Nanobody recognition of an exosortase system-associated protein

The target is an exosortase system-associated protein of the TIGR04073 family, from Methylococcaceae.

Target sequence: MKQFRTLTLATAFALMTLASGAQADSAQKFGRGLAGMTCGVLELPGNIVKETRAKGPIGIPVGLALGVGMIVTRELVGVYEFLTAPFPVPPGFRPILSPEYPWDYFK

Starting nanobody, numbered sequentially along its chain: DVQLVESGGGLVQPGGSLRLSCAASESISIFDPFAWYRQGPGEQRELVAVIAGDFFKYYADSVKGRFTISRDNAKNMVYLLMSNLRPEDTAVYYCNRYDGDPWGQGTQVTVSS

Co-folded model of the target and the binder:
Amino acid sequence: MKQFRTLTLATAFALMTLASGAQADSAQKFGRGLAGMTCGVLELPGNIVKETRAKGPIGIPVGLALGVGMIVTRELVGVYEFLTAPFPVPPGFRPILSPEYPWDYFK
Amino acid sequence: DVQLVESGGGLVQPGGSLRLSCAASESISIFDPFAWYRQGPGEQRELVAVIAGDFFKYYADSVKGRFTISRDNAKNMVYLLMSNLRPEDTAVYYCNRYDGDPWGQGTQVTVSS
Repeated sequence: MKQFRTLTLATAFALMTLASGAQADSAQKFGRGLAGMTCGVLELPGNIVKETRAKGPIGIPVGLALGVGMIVTRELVGVYEFLTAPFPVPPGFRPILSPEYPWDYFK
Repeated sequence: DVQLVESGGGLVQPGGSLRLSCAASESISIFDPFAWYRQGPGEQRELVAVIAGDFFKYYADSVKGRFTISRDNAKNMVYLLMSNLRPEDTAVYYCNRYDGDPWGQGTQVTVSS
């Protein structure tokens, strides 16, 4: 019984020490990386929408070209952010891409 | 936020060349996508070129084959080499992260006889 109480208190203490602001930023970077890896294909329709809003129908081929390149970019950034989530690289856990999440193109 | 300052603009004759520079205020990631935009008199700002990593470059059809975007991550610099300039390239040129905010002051490029 005392061993379980001690383990519970140690677990609670470890969880409390992990609640620092650096861990909150790390968790956000982790989720951002996962979103990029799982939803990176949205860069294609997202860039088409963006360019069509800016230029009308002639933006469709422009958005297609940008979207293909940005799918690759989003997937690579997603892997990078996911794997390096515990570390502040770039400094301050700065998002690398804009929009920060692939679905934000459609807002 | 990464602050970006454009420079290198000026007056050049048609057919001339000019290299624009863009200085970042802090270290840039090799994955950071950067873009050059331009806005002519009475026109909306338009995308000119994009660079992402060392694997993706995009150029607007109006500048393909004449402009080259590049980056030097050691110096935190992004460049736009403009060749065979035409009067229609006259504009204020802006450097920014692709789809980023805020915008800098830009650098004026004027192509005139």

All structures and binding effects are computed with a model rather than measured.

1. The first mutant carries F56T and D99N. In the starting nanobody, Phe56 of CDR2 rests against target Leu66 and Gly69, while Asp99 of CDR3 forms a salt bridge with target Lys50 and a backbone hydrogen bond to target Ser98. The predicted effect on binding is strongly unfavorable. The model finds no reliable placement for the mutant, so its contacts are unknown. Shrinking a hydrophobic side chain or removing a charge could each contribute. The starting design remains the parent sequence.

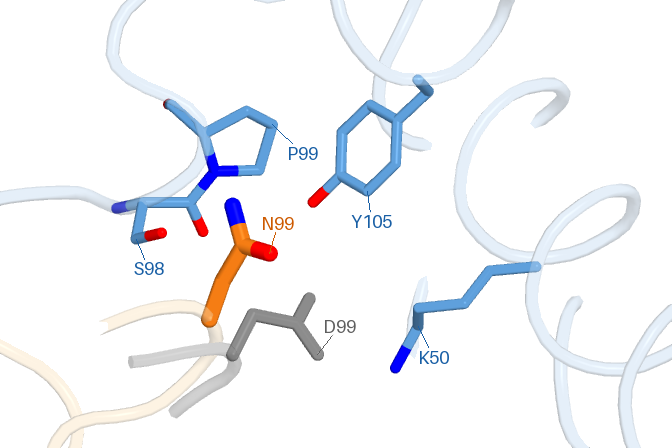
D99N laid onto the parent's pose, with the old side chain gray, the new one orange, and target Lys50, Ser98, Pro99 and Tyr105 blue. These views use one predicted model apiece and draw its polar contacts as dashes; the text counts only contacts that most of the models share.

2. R97Y and D99S both alter CDR3. Binder Arg97 hydrogen-bonds to the backbone of target Ile96 but lies near the like charge of target Arg94, and binder Asp99 pairs with target Lys50. The result is predicted to be a much looser binder than the parent sequence. No dependable complex emerges. Any relief of charge repulsion seems outweighed by the disturbance of polar contacts, and both mutations are dropped.

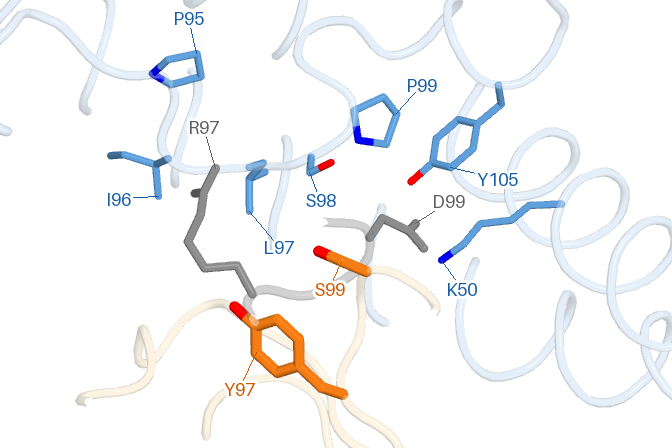
R97Y and D99S with target Lys50, Tyr105 and the stretch from Pro95 to Pro99.

3. D99S is now paired with F55L. Binder Phe55 covers Val72, Thr73 and Leu76 on a target helix, and Asp99 meets target Lys50 and Ser98. The computed effect is very unfavorable, with the binding geometry unresolved. Leucine may cover the helix less fully than a ring does, or serine may be too short to reach Lys50. The parent sequence stands.

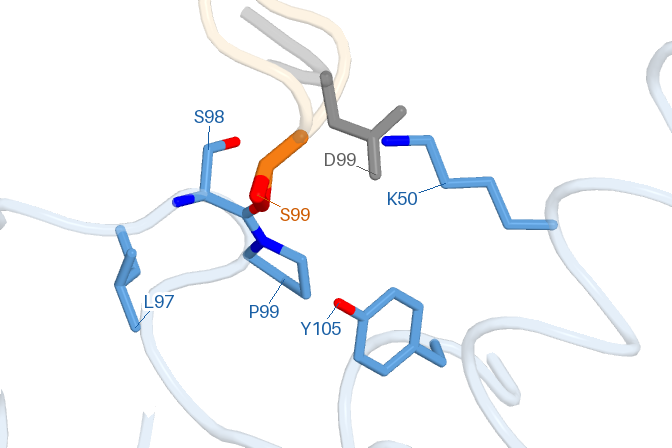
D99S beside target Lys50, Leu97, Ser98, Pro99 and Tyr105.

4. F31I and F56L exchange two binder rings for aliphatic side chains. Phe31 of CDR1 lies on target Leu76, Val77 and Tyr80, and Phe56 on target Leu66 and Gly69. Engagement with the target is expected to fade sharply, and the mutant is set aside. It cannot be placed with confidence, although both positions stay hydrophobic. Shape may matter: isoleucine branches close to the backbone, and leucine lacks a flat face to lay over a glycine.

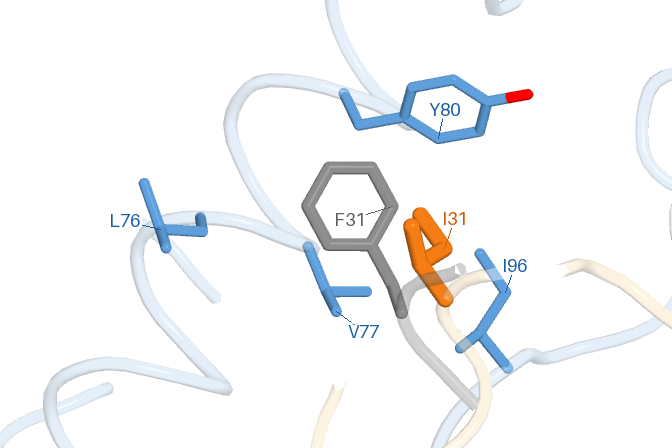
F31I superimposed on the parent's pose, among target Leu76, Val77, Tyr80 and Ile96.

5. This mutant combines F31I with A52L. Binder Phe31 occupies the hydrophobic patch around target Val77, while binder Ala52 only grazes target Thr73. The modelled effect is highly unfavorable for binding, and neither mutation is kept. No clear pose results. Leucine might crowd the helix where alanine just fits, but F31I could equally be responsible.

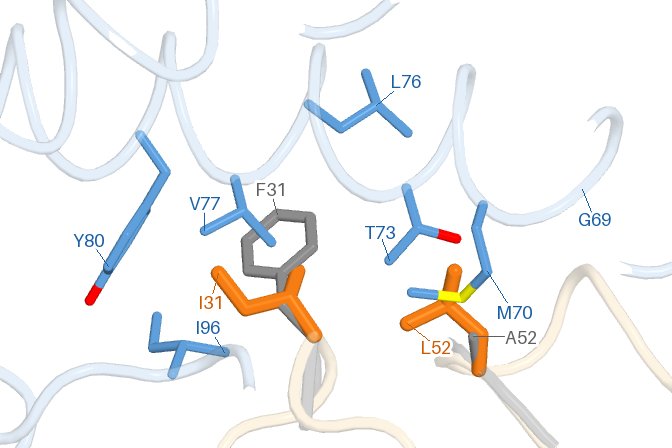
F31I and A52L on the parent's pose, with target residues including Met70, Thr73, Leu76 and Tyr80.

6. G53A adds one methyl group to CDR2, at a glycine with no lasting target contact. The mutant is predicted to bind far more loosely than the parent sequence, which is retained. Its pose is uncertain, and contacts do not explain the loss. Glycine can adopt backbone angles that strain other residues, so it may allow the turn that presents binder Phe55 and Phe56.

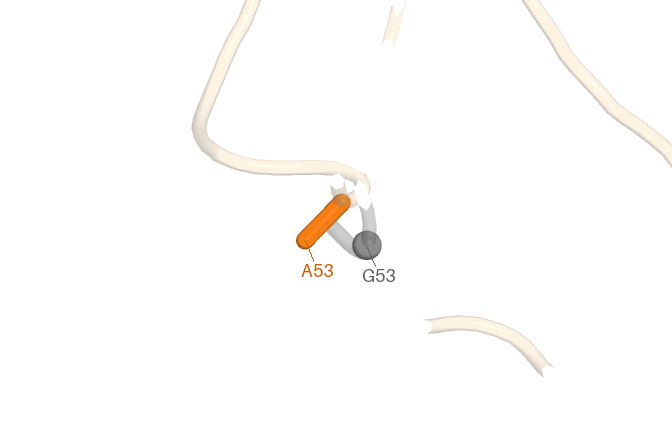
G53A laid onto the parent's pose, with no target residue near enough to draw.

7. S27G accompanies R97Y. Ser27 of CDR1 brushes target Arg94, and binder Arg97 bonds to the backbone of target Ile96. The prediction is markedly unfavorable, with no settled complex, and the pair is discarded. Tyrosine may be unable to replace arginine's hydrogen bond, which would also fit mutant 2, though a more flexible CDR1 could contribute.

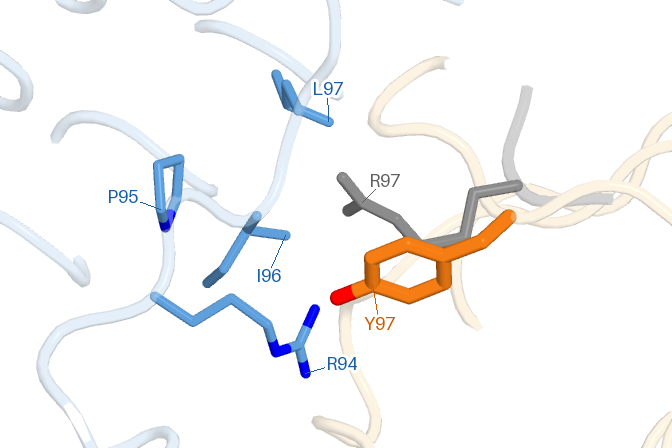
R97Y overlaid on the parent's pose beside target Arg94, Pro95, Ile96 and Leu97.

8. G100N places an amide side chain at a CDR3 glycine that has no regular partner on the target. Modelled engagement falls steeply, leaving the parent sequence unchanged. No trustworthy pose is found, and there is no lost glycine contact to account for the result. In this sequence, next to binder Asp99, asparagine may alter the conformation of the loop.

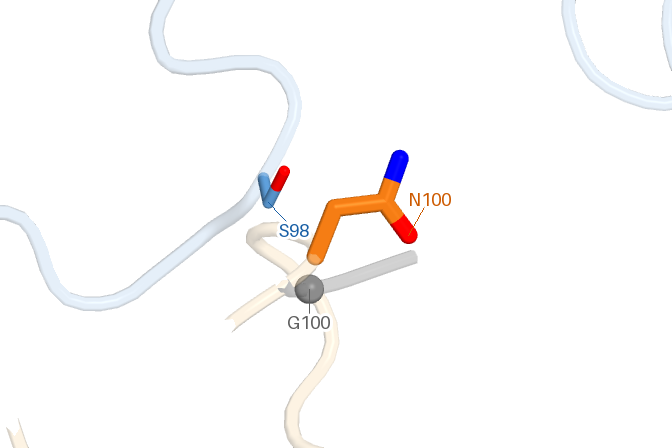
G100N placed on the parent's pose near target Ser98.

9. F55D and R97K change the binder ring that covers target Val72, Thr73 and Leu76, and the arginine that bonds to target Ile96. The computed effect is severely unfavorable, and both mutations are rejected. The new contacts cannot be assigned. Burying aspartate against a largely nonpolar surface is probably costly, and lysine keeps arginine's charge without its planar array of hydrogen-bond donors.

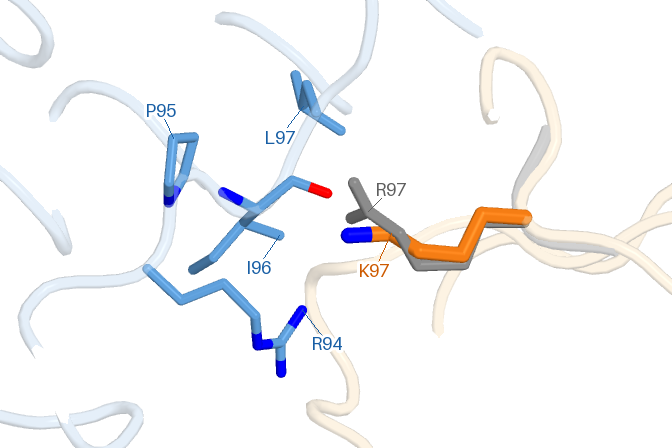
R97K on the parent's pose, alongside target Arg94 through Leu97.

10. D32Y and P33R alter neighbors in CDR1. Asp32 forms a salt bridge with target Arg94, and Pro33 sits against target Leu97. A much weaker binder is predicted, so the parent sequence stays. The model gives no convincing arrangement of the two proteins. Tyrosine cannot preserve the ion pair, and arginine puts a long, charged chain where a compact ring met a leucine; either may be the cause.

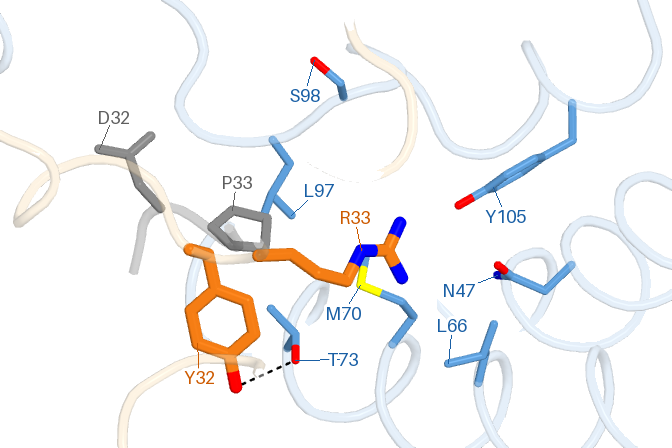
D32Y and P33R with target residues including Asn47, Met70, Thr73 and Leu97.

11. S27P and F31Y also lie in CDR1, where Ser27 lightly touches target Arg94 and Phe31 meets target Leu76, Val77 and Tyr80. Their predicted effect is strongly unfavorable, and neither is carried forward. The pose is again undetermined. The added hydroxyl may sit poorly in the hydrophobic patch, or proline may distort the loop.

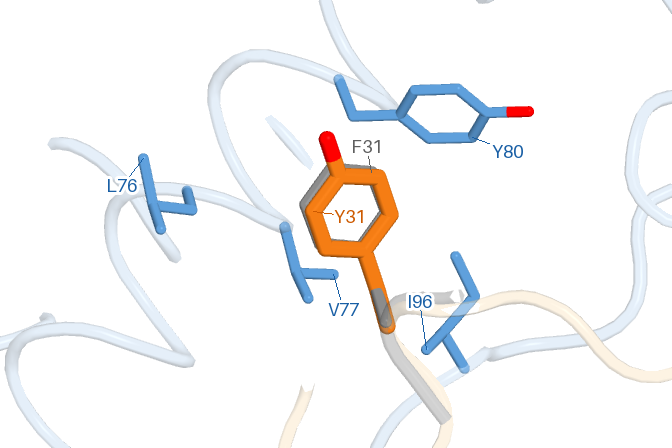
F31Y superimposed on the parent's pose, facing target Leu76, Val77, Tyr80 and Ile96.

12. D99Q and G100D move a negative charge one place along CDR3. Asp99 engages target Lys50 and Ser98, whereas Gly100 has no steady contact. Engagement is predicted to intensify, and this mutant becomes the parent sequence. Gln99 gives up the salt bridge but still lies against Lys50 and Ser98, hydrogen-bonds to the Ser98 backbone, and both touches and hydrogen-bonds to target Tyr105. Asp100 only skims Ser98. Elsewhere, binder Phe31 gains contact with target Ile96, and binder Tyr98 loses its hydrogen bond to Lys50. Glutamine's reach, longer than that of aspartate, asparagine or serine, plausibly helps, though this comparison does not separate the two mutations.

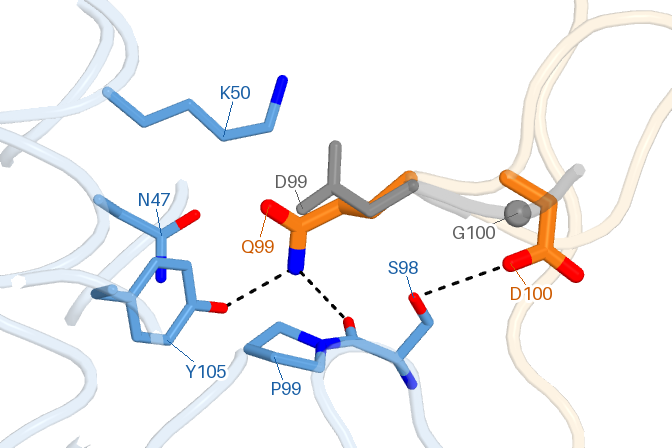
D99Q and G100D among target Asn47, Lys50, Ser98, Pro99 and Tyr105.

13. D100N neutralizes binder Asp100, which makes only glancing contact with target Ser98. The computed effect is favorable, and the mutation joins the parent sequence. Asn100 touches Ser98 just as lightly, so contacts do not explain the gain. The comparison with mutant 8 is instructive: the two sequences differ only at position 99, and Asn100 fares far better beside glutamine than beside aspartate. A residue that fails in one sequence can be useful once its neighbor changes.

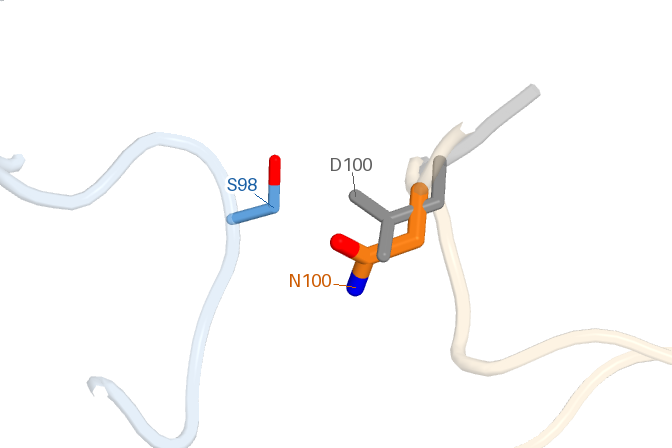
D100N next to target Ser98.

14. F31L and F55Y modify two hydrophobic contacts. Binder Phe31 now touches target Leu76, Val77, Tyr80 and Ile96, and binder Phe55 lies over target Val72, Thr73 and Leu76. The mutant is predicted to bind more tightly than the parent sequence and replaces it. Leu31 keeps all four partners. Tyr55 stays on Val72 and Leu76 while hydrogen-bonding to Thr73, and binder Tyr58 gains contact with target Val62. Tyrosine appears to suit a nonpolar surface containing one hydroxyl group, although leucine's fit may contribute as well.

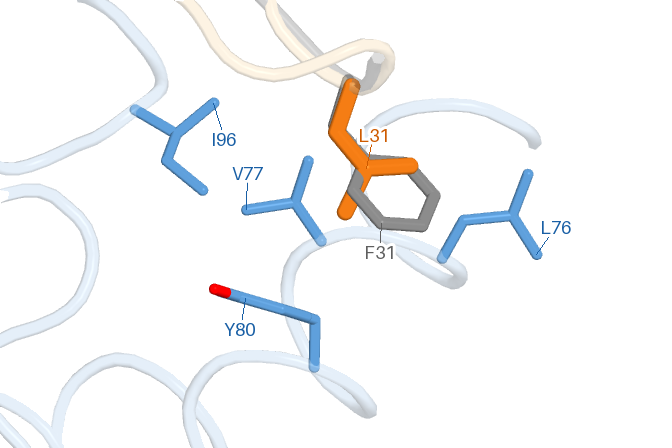
F31L against target Leu76, Val77, Tyr80 and Ile96.

15. G53A and F56I both fall in CDR2. Gly53 makes no persistent contact, while Phe56 in the current parent sequence spans target Ala65, Leu66 and Gly69. The modelled effect is very unfavorable, and the pair is not adopted. No reliable complex is obtained. G53A was damaging alone in mutant 6 and may suffice here, so the cost of isoleucine remains uncertain.

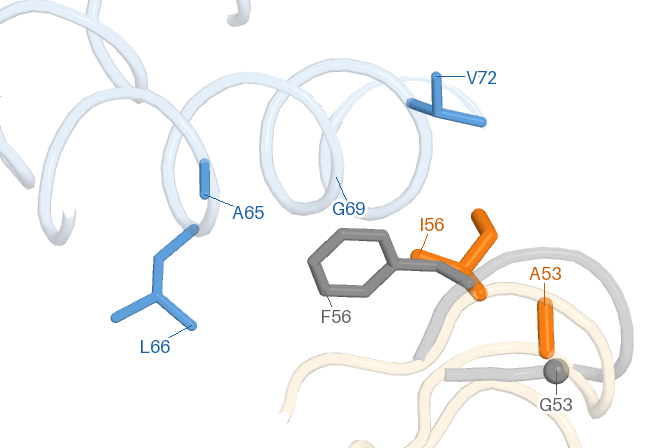
G53A and F56I laid onto the parent's pose, with target Ala65, Leu66, Gly69 and Val72.

16. D32M and F56Y replace the binder aspartate paired with target Arg94 and the ring lying on target Ala65, Leu66 and Gly69. Predicted engagement weakens greatly, and the parent sequence is kept. Met32 touches target Ile96 but forms no salt bridge. Tyr56 remains on Leu66 and Gly69 and hydrogen-bonds to the Ala65 backbone. Binder Arg97 is no longer close to Arg94, and binder Gln99 loses a hydrogen bond to target Lys50 that it makes in the parent sequence. The lost polar contacts probably outweigh the gains, though neither mutation is tested alone.

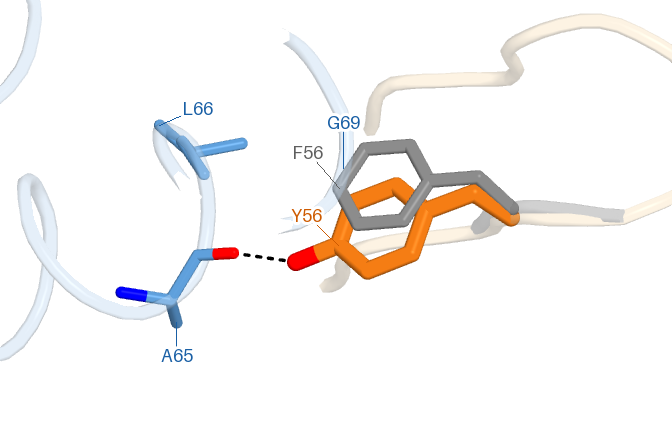
F56Y beside target Ala65, Leu66 and Gly69.

The best design overall is mutant 14, which carries F31L, F55Y, D99Q and G100N and is predicted to bind far better than the starting nanobody.

Final sequence: DVQLVESGGGLVQPGGSLRLSCAASESISILDPFAWYRQGPGEQRELVAVIAGDYFKYYADSVKGRFTISRDNAKNMVYLLMSNLRPEDTAVYYCNRYQNDPWGQGTQVTVSS

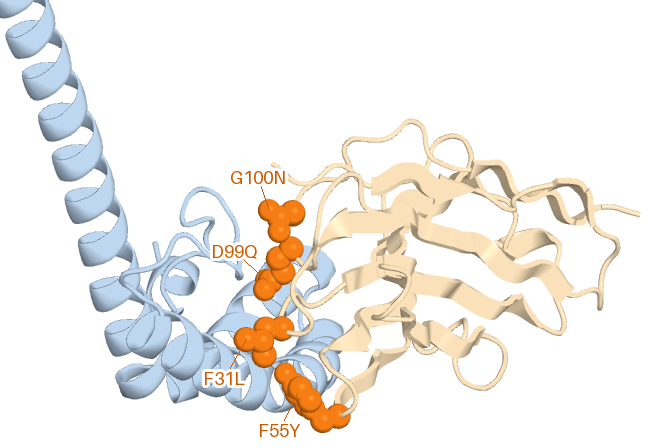
The whole final complex, with the target pale blue, the binder pale orange and the side chains that differ from the start as orange spheres.

On the target's helices, the predictions favor broad hydrophobic coverage. Binder Leu31 fits against target Leu76, Val77 and Tyr80 and the nearby loop residue Ile96. Binder Tyr55 offers a ring to Val72 and Leu76 and a hydrogen bond to Thr73. The binder's aromatic Phe56, Tyr58 and Tyr98, together with Leu47 and Val50, surround target Leu66 and extend the contact to Val62, Ala65, Gly69 and Met70.

Around the target's loop, the predictions favor well-placed polar groups. Binder Asp32 pairs with Arg94, binder Arg97 bonds to the backbone of Pro95 and Ile96, and binder Val2 and Pro33 rest on Arg94 and Leu97, respectively. A long, neutral amide at binder position 99 reaches target Lys50, Ser98 and Tyr105, and with that glutamine present, asparagine is preferred to aspartate at position 100.

The clearest changes to avoid are alanine in place of binder Gly53, and Asn100 while Asp99 remains. The predictions also disfavor mutants that remove Asp32, Pro33 or Arg97, replace Phe56, lose the ring at 55, enlarge Ala52, put isoleucine or tyrosine at 31, or put serine or asparagine at 99, although each of these warnings rests on paired mutations.